The target is sirohydrochlorin cobaltochelatase from Candidatus Lokiarchaeota archaeon, or possibly one domain of that enzyme.

Target sequence: MKIVIVLAMHGMPPNDFPQKETLDYFMLHSRLENMPGPPSPKMQQQYAELDSKMRNWPRTKENDQYYLTSNEIATVLSNQTSHKVVVGFNEFCSPSLDEAFEEALQLNPDKIIVVTPMMTQGGEHSEKDIPEAIERAKKKNPNIKFSYVWPFDISKIAVFLAEQIKEYY

The site is mostly helical. The target's L23, F26 and M27 form a hydrophobic strip among the polar Q19, K20, T22, D24, H29, S30 and R31, while nearby loops supply H10, M12, P13, N15 and F92.

The binder is a helical miniprotein of 80 residues that meets this site with its first two helices.

Starting sequence: SLRQDVFVVVDMALKASPANAVDILLEMVKRSIEEGYDEKEVLDIQIEATEYALKTDLSPEGRRKGRELLKKAKEMRARA

Modelled complex:
């Protein structure tokens, strides 16, 4: 059985993205979310252009530590599980969740396992955005098995946190 | 309303990019004045939004920028 892991992260804007365009992005994001009807093609294109520019913005230690740490987690997880790990970001960064699933599928897996370090139940990313992305990928690939590591075992979370706390006694 | 739009953007910025949230607020203020909103109204919103941001867990740089912005906004408002 060939397994590919998708590590689903939220993503962050790079801290050197132009401030005017960051404002434009947030304003368009809010308008698109709150519109009563479909957006104009112009508004959709403006948002798509800014989203693409932000997602493809080069990430460095200086402008996006979150991106680098996400990839470091993926590398360590791959080594510990002996499976390929593909990172996907819900917002702000490439690859998107959809792009991560496309990349994972190109590896011809029998199963895709999705995991996120956003372990707290009740969050929109973990309980809406990730499941919706999984459903989109399932519809396009009905012969591939998908598992979402959710919910986490609270006792195991506490064991991990307690071990970390020991370093601060 | 302008106030509502400012607070939506500030909340998004504080969540996603706290180091830049105050700079994004300033950019929105500049744009609002350029678009013809009343300067006194814009400054009142800026002061309120900056005070709100300073009550959050800003980065040290964001907090420094916020205090400086608040001081300048209050000075400008007093002269308006």
């Amino acid at each position: 059985m060939k397994i590919v892991i998708v590590l689903a992260m939220h993503g962050m804007p790079p801290n050197d993205f132009p401030q005017k365009e960051t404002l434009d992005y947030f304003m368009l994001h809010s308008r698109l979310e709150n519109m009563p009807g479909p957006p104009s093609p112009k508004m959709q294109q403006q948002y798509a252009e800014l989203d693409s520019k932000m997602r493809n913005w080069p990430r460095t230690k200086e402008n996006d530590q979150y991106y680098l740490t996400s990839n470091e987690i993926a590398t360590v997880l791959s080594n510990q599980t002996s499976h390929k790990v593909v990172v996907g970001f819900n917002e702000f960064c490439s690859p998107s969740l959809d792009e991560a699933f496309e990349e994972a599928l190109q590896l011809n897996p029998d199963k895709i396992i999705v995991v996120t370090p956003m372990m707290t139940q009740g969050g929109e990313h973990s309980e809406k955005d990730i499941p919706e992305a999984i459903e989109r990928a399932k519809k396009k690939n009905p012969n591939i098995k998908f598992s979402y590591v959710w919910p986490f075992d609270i006792s195991k979370i506490a064991v991990f946190l307690a071990e970390q706390i020991k370093e601060y006694y | 309303s302008l106030r509502q739009d400012v607070f939506v953007v500030v909340d998004m910025a504080l969540k996603a990019s706290p180091a830049n949230a105050v700079d994004i607020l300033l950019e929105m203020v500049k744009r609002s004045i350029e678009e013809g909103y009343d300067e006194k109204e814009v400054l009142d919103i800026q002061i309120e939004a900056t005070e709100y941001a300073l009550k959050t867990d800003l980065s040290p740089e964001g907090r420094r920028k916020g205090r400086e912005l608040l001081k300048k906004a209050k000075e400008m408002r007093a002269r308006a």

Every structure and binding outcome here is computed, and none is measured. Each mutant is compared with the parent sequence, meaning the best design so far, and all swaps are in the binder.

## D23S + I24R

What happens when the second helix takes D23S + I24R?

Prediction: Affinity decreases sharply, and the mutant has no reliable placement on the target. In the parent, D23 hydrogen-bonds to the target's Q19, and I24 rests against the target's T22 and L23. Serine has less reach, and arginine brings charge to a hydrophobic contact, so either could be responsible.

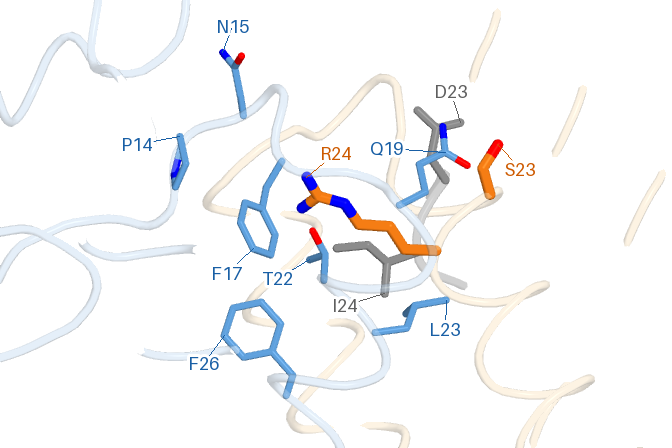
D23S + I24R near the target's Q19, T22 and L23, with old side chains in gray, new ones in orange and target residues in blue. Here and below, any dashes link polar atoms that lie close in one sampled model; the text counts only contacts that most of the models share.

## R31K

Can lysine stand in for arginine in the second helix, as R31K?

Prediction: The swap is disfavored by the calculation. R31 both lies against the target's L23 and forms a salt bridge with its D24. Lysine keeps only the bridge. The binder's V9 gains contact with the target's M27, while E27 loses the target's K20. Positive charge alone seems insufficient, perhaps because arginine's broad, flat end covers the leucine better.

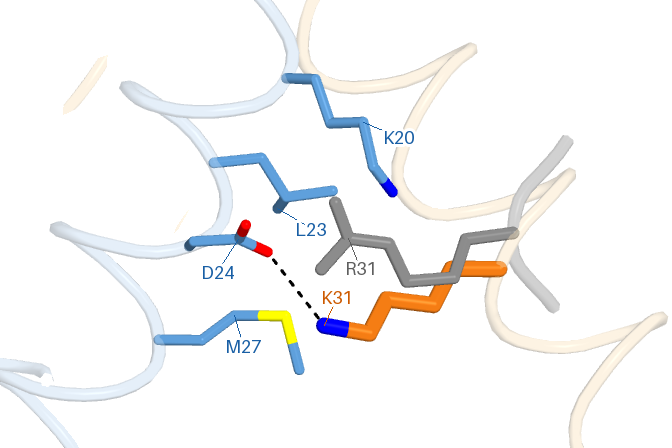
R31K beside the target's L23 and D24.

## M12W + A16D + R31I

How does the binder respond to M12W + A16D + R31I?

Prediction: The combination is very harmful, leaving no trustworthy model of the complex. Tryptophan may crowd the target's F26 and H29, where the binder's M12 sits. Aspartate puts charge where A16 meets the target's nonpolar P13 and F92, and isoleucine cannot form R31's salt bridge.

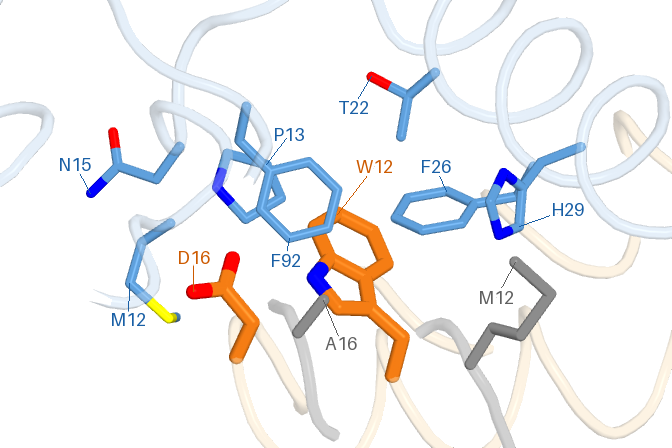
M12W + A16D near the target's P13, F26, H29 and F92.

## A13L + I24L + R31E

What about A13L + I24L + R31E, spread over both interface helices?

Prediction: Binding is severely impaired, with no dependable pose. Leucine needs more room than A13 against the target's F26, and it reshapes the contact that I24 makes. Glutamate at 31 could repel the target's D24. These effects cannot be separated here.

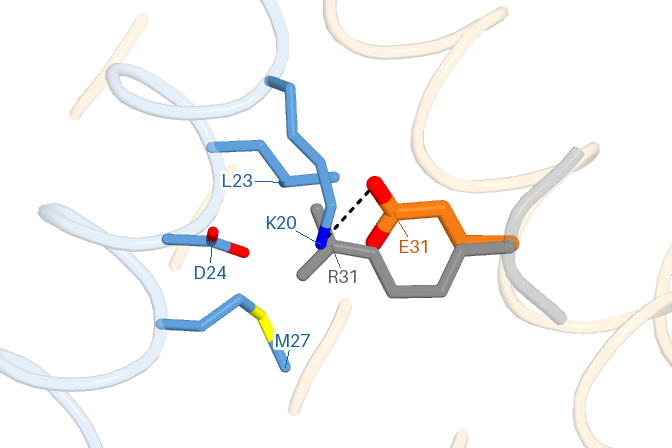
R31E near the target's K20, L23 and D24.

## A16V + I24M + R31I

Suppose the swaps all introduce hydrophobic side chains, as in A16V + I24M + R31I?

Prediction: This mutant is strongly disfavored, and its position on the target is uncertain. Isoleucine gives up the bridge to the target's D24. Branched valine may fit poorly by the target's P13 and F92, and flexible methionine may hold its L23 less firmly than I24 does.

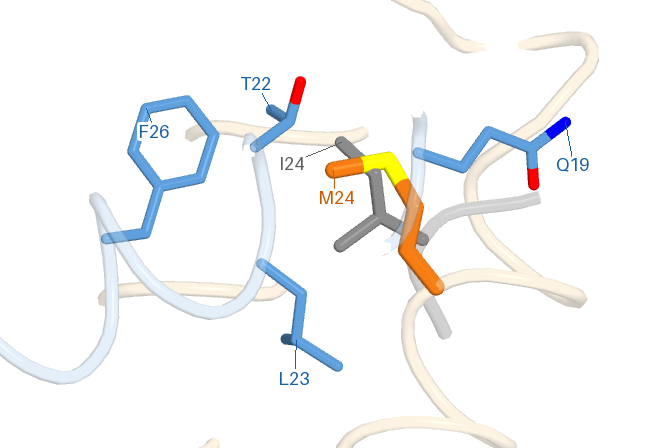
I24M near the target's T22, L23 and F26.

## E75K

Does reversing a charge in the fourth helix, with E75K, matter?

Prediction: The swap is harmless, leaving affinity about the same. Neither side chain keeps any contact with the target, which probably explains the indifference. The parent retains E75.

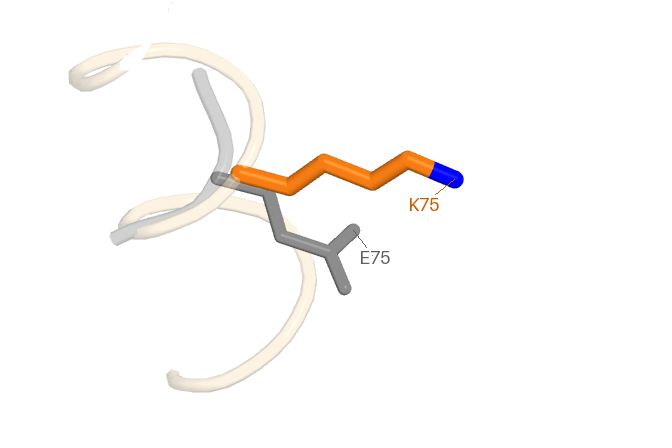
E75K, with no target residue close enough to be drawn.

## V9K + I24N + E27M

Where does V9K + I24N + E27M lead?

Prediction: Affinity falls steeply, and no convincing complex emerges. The binder's V9, I24 and E27 all touch the target's L23 in the parent, and E27 also lies along its K20. Lysine and asparagine would surround the leucine with polar groups, while methionine removes a negative charge near the target's lysine.

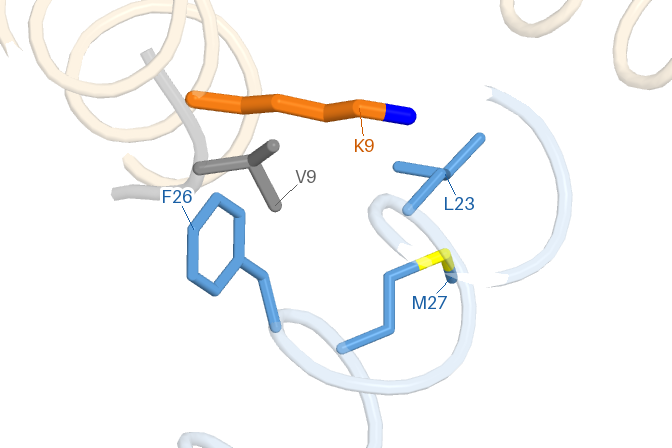
V9K laid onto the parent's pose, near the target's L23, F26 and M27.

## A13G + E27D + R31H

What if the side chains shrink, through A13G + E27D + R31H?

Prediction: The calculation heavily disfavors this set and cannot settle on a pose. Glycine removes the methyl group touching the target's F26 and tends to loosen helices. Aspartate and histidine may fall short of the target's K20, L23 and D24.

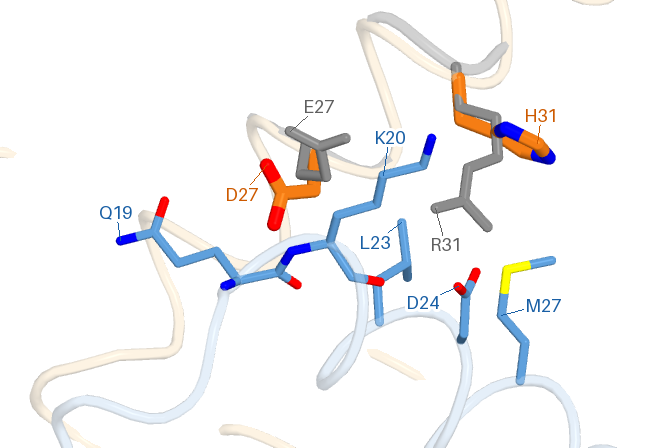
E27D + R31H laid onto the parent's pose, near the target's K20, L23 and D24.

## A13Q + I24T

How do the uncharged polar swaps A13Q + I24T fare?

Prediction: Together they are very harmful, and the binder cannot be placed with confidence. A13 and I24 present nonpolar surfaces to the target's F26 and L23, respectively. An amide or hydroxyl there may lose water without finding another hydrogen-bond partner.

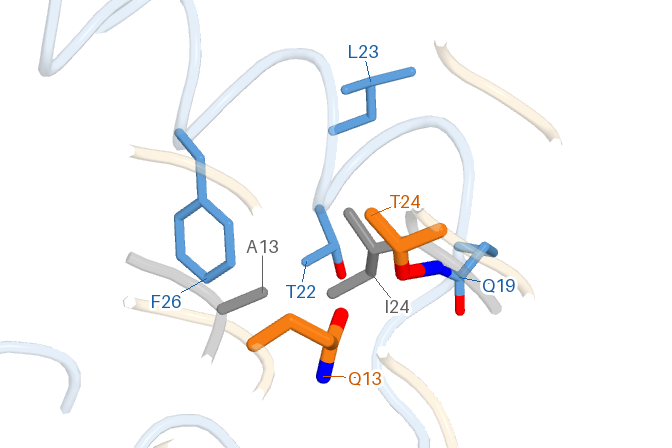
A13Q + I24T near the target's T22, L23 and F26.

## V8K + A16M + E27D

What follows from V8K + A16M + E27D?

Prediction: Affinity decreases greatly, without a credible bound structure. V8 only grazes the target's S30, so it has little contact to lose. Methionine changes the fit at the target's P13 and F92, and aspartate shortens the reach toward its K20 and L23. The cause remains unresolved.

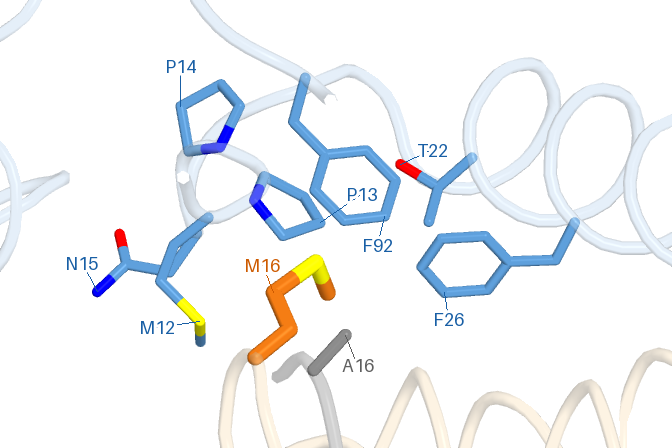
A16M near the target's P13, F26 and F92.

## A16Y

What does A16Y do at the end of the first helix?

Prediction: Affinity increases greatly. Alanine touches the target's P13 and F92, whereas tyrosine keeps these and extends to its H10 and F26. A broad aromatic ring plausibly suits this cluster of rings, filling space that alanine leaves open. The binder's D5 also gains a salt bridge with the target's R31, and V9 reaches the target's M27. A16Y joins the parent sequence.

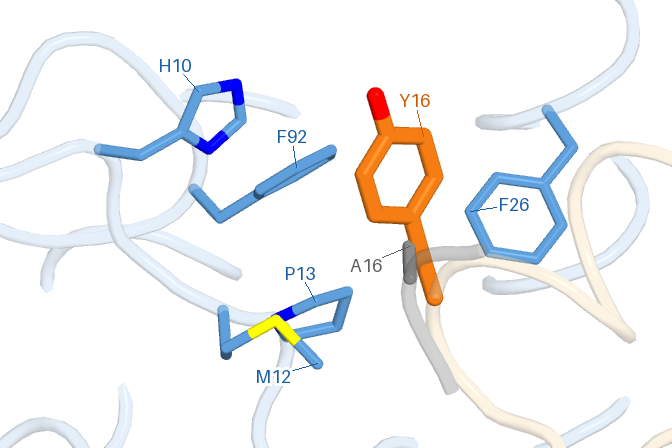
A16Y among the target's H10, P13, F26 and F92.

## M28F + E51K

With Y16 in place, what comes of M28F + E51K?

Prediction: The pair is helpful, and both swaps are carried forward. F28 touches the target's L23 and M27, just as methionine does, so the contacts alone do not explain the gain. A rigid ring may cover that patch better. Position 51, in the third helix, stays clear of the target, though an indirect contribution cannot be excluded.

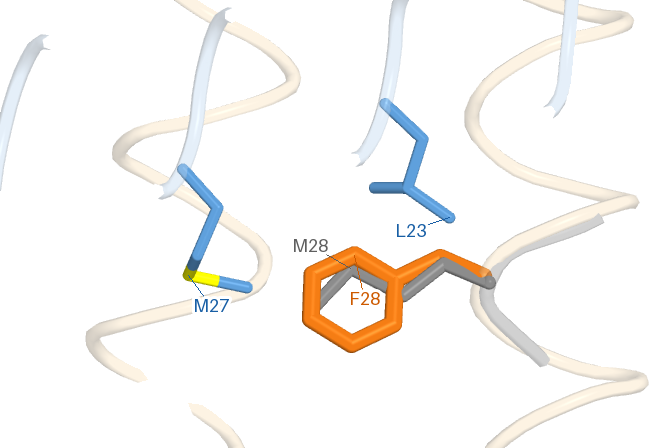
M28F beside the target's L23 and M27.

## A13Q

What does A13Q do by itself in the current parent?

Prediction: It impairs binding severely. Alanine sits against the target's F26, but glutamine only brushes F26 and T22. Although the binder's I24 picks up the target's Q19, its M12 loses the target's H29 and its Y16 loses the target's H10. This suggests a tight spot where a longer, polar side chain displaces the first helix.

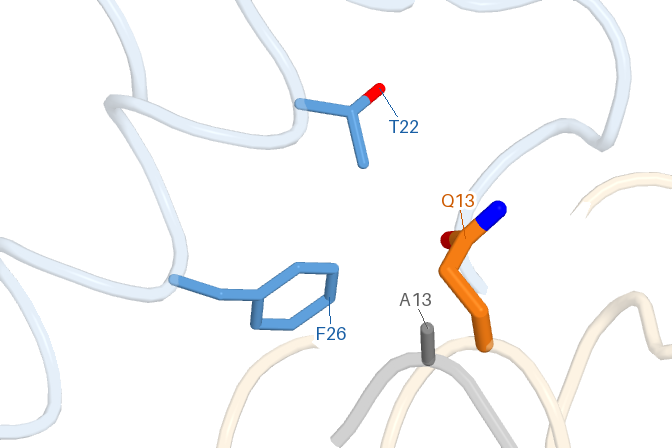
A13Q beside the target's T22 and F26.

## D23E + I24F + E27Q

How does the second helix take to D23E + I24F + E27Q?

Prediction: Affinity decreases markedly. F24 adds the target's Q19 and F26 to its contacts, but E23 loses the hydrogen bond to Q19, and Q27 leaves the target's K20 and scarcely meets L23. The binder's V9 and F28 also lose L23, and N20 releases the backbone of the target's N15. New hydrogen bonds to the target's H10, Q19 and S30 apparently cannot compensate. The bulky ring may wedge the surfaces apart, but it is not tested alone.

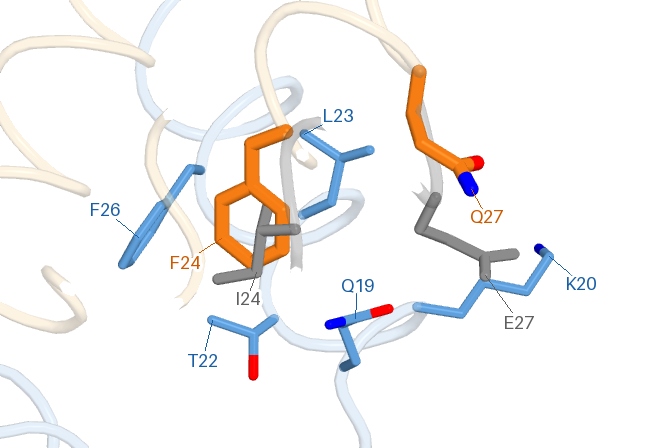
I24F + E27Q near the target's Q19, K20, L23 and F26.

## V8H + D23P + Q46F

What is the effect of V8H + D23P + Q46F, each in a different helix?

Prediction: Binding improves, and all three swaps enter the parent sequence. Where valine skims the target's S30, H8 nestles against S30 and H29 and hydrogen-bonds to the latter. P23, early in its helix where proline is more easily tolerated, still touches the target's Q19. It gives up the hydrogen bond, which the binder's N20 now supplies. Position 46 makes no lasting contact.

Elsewhere, the binder's D5 hydrogen-bonds to the target's S30 and its M12 reaches the target's F92, while V9 and E27 lose the target's L23 and K20, respectively. Histidine's fit to this polar edge is a plausible explanation, but the credit belongs to the set.

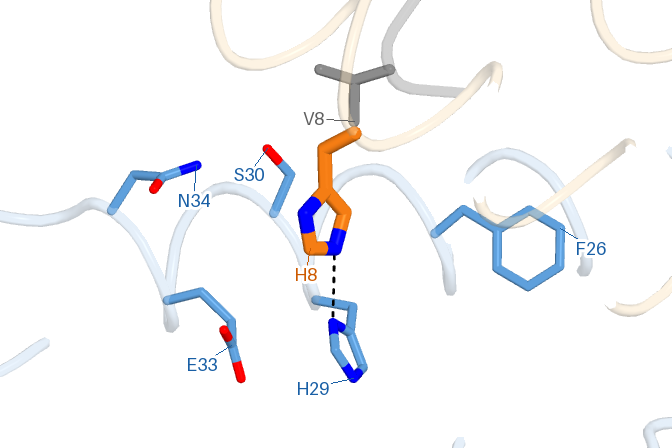
V8H beside the target's H29 and S30.

## M12T + N20S + R31E

What results from M12T + N20S + R31E?

Prediction: The mutant is strongly disfavored. T12 keeps the target's F26 but loses H29 and F92. S20 lacks asparagine's hydrogen bonds to the target's Q19 and N15 backbone. E31 finds a salt bridge with the target's K20, yet leaves L23 and sits close to the like-charged D24. Lost reach and repulsion probably outweigh the new bridge.

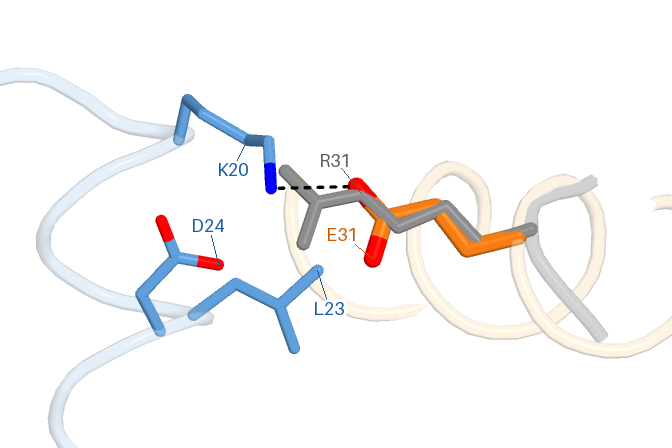
R31E among the target's K20, L23 and D24.

## D5S + Y16H + R31S

How does D5S + Y16H + R31S compare with the parent?

Prediction: These swaps are very harmful. S5 gives up aspartate's contact with the target's M27, hydrogen bond to S30 and salt bridge with the target's R31. H16 retains the target's P13 and F92 but misses its H10 and M12, and S31 loses touch altogether. The binder's H8 shifts its hydrogen bond from the target's H29 to S30, while the binder's M12 loses F92 and N20 loses its bond to Q19. The smaller side chains seem unable to span the site.

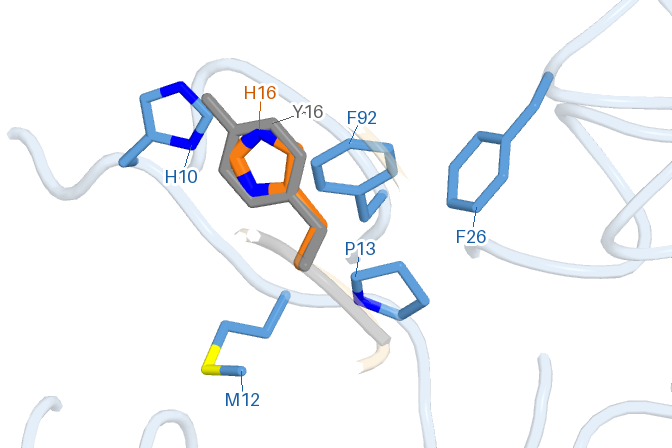
Y16H near the target's H10, M12, P13 and F92.

## What the target asks of a binder

The best design carries V8H + A16Y + D23P + M28F + Q46F + E51K. It is predicted to bind far better than the starting sequence, with a confidently modelled interface.

Final sequence: SLRQDVFHVVDMALKYSPANAVPILLEFVKRSIEEGYDEKEVLDIFIEATKYALKTDLSPEGRRKGRELLKKAKEMRARA

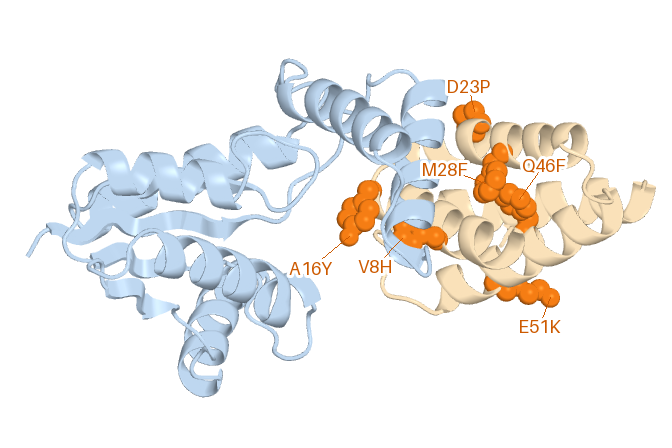
The final complex, with the target in pale blue, the binder in pale orange and side chains that differ from the start as orange spheres.

The predictions favor a hydrophobic center, with the binder's V9, M12, A13, I24 and F28 covering the target's L23, F26 and M27, and E27 also resting on L23. The clearest evidence comes from single swaps: tyrosine is favored over alanine at 16, alanine over glutamine at 13, and arginine over lysine at 31. That suggests a large aromatic for the target's loops, a small side chain against its F26, and a long positive one that meets both its L23 and D24.

Around the rim, the models favor polar partners: D5 for the target's S30 and R31, H8 for its H29, and N20 for its N15 and Q19. These preferences, like those for P23 and F28, rest on combined swaps and are less certain.

The calculations argue against polar groups in the hydrophobic center, shortened rim side chains and negative charge beside the target's D24. Every mutant that replaces I24 is also disfavored, though always alongside other swaps, so keeping isoleucine there is the cautious choice.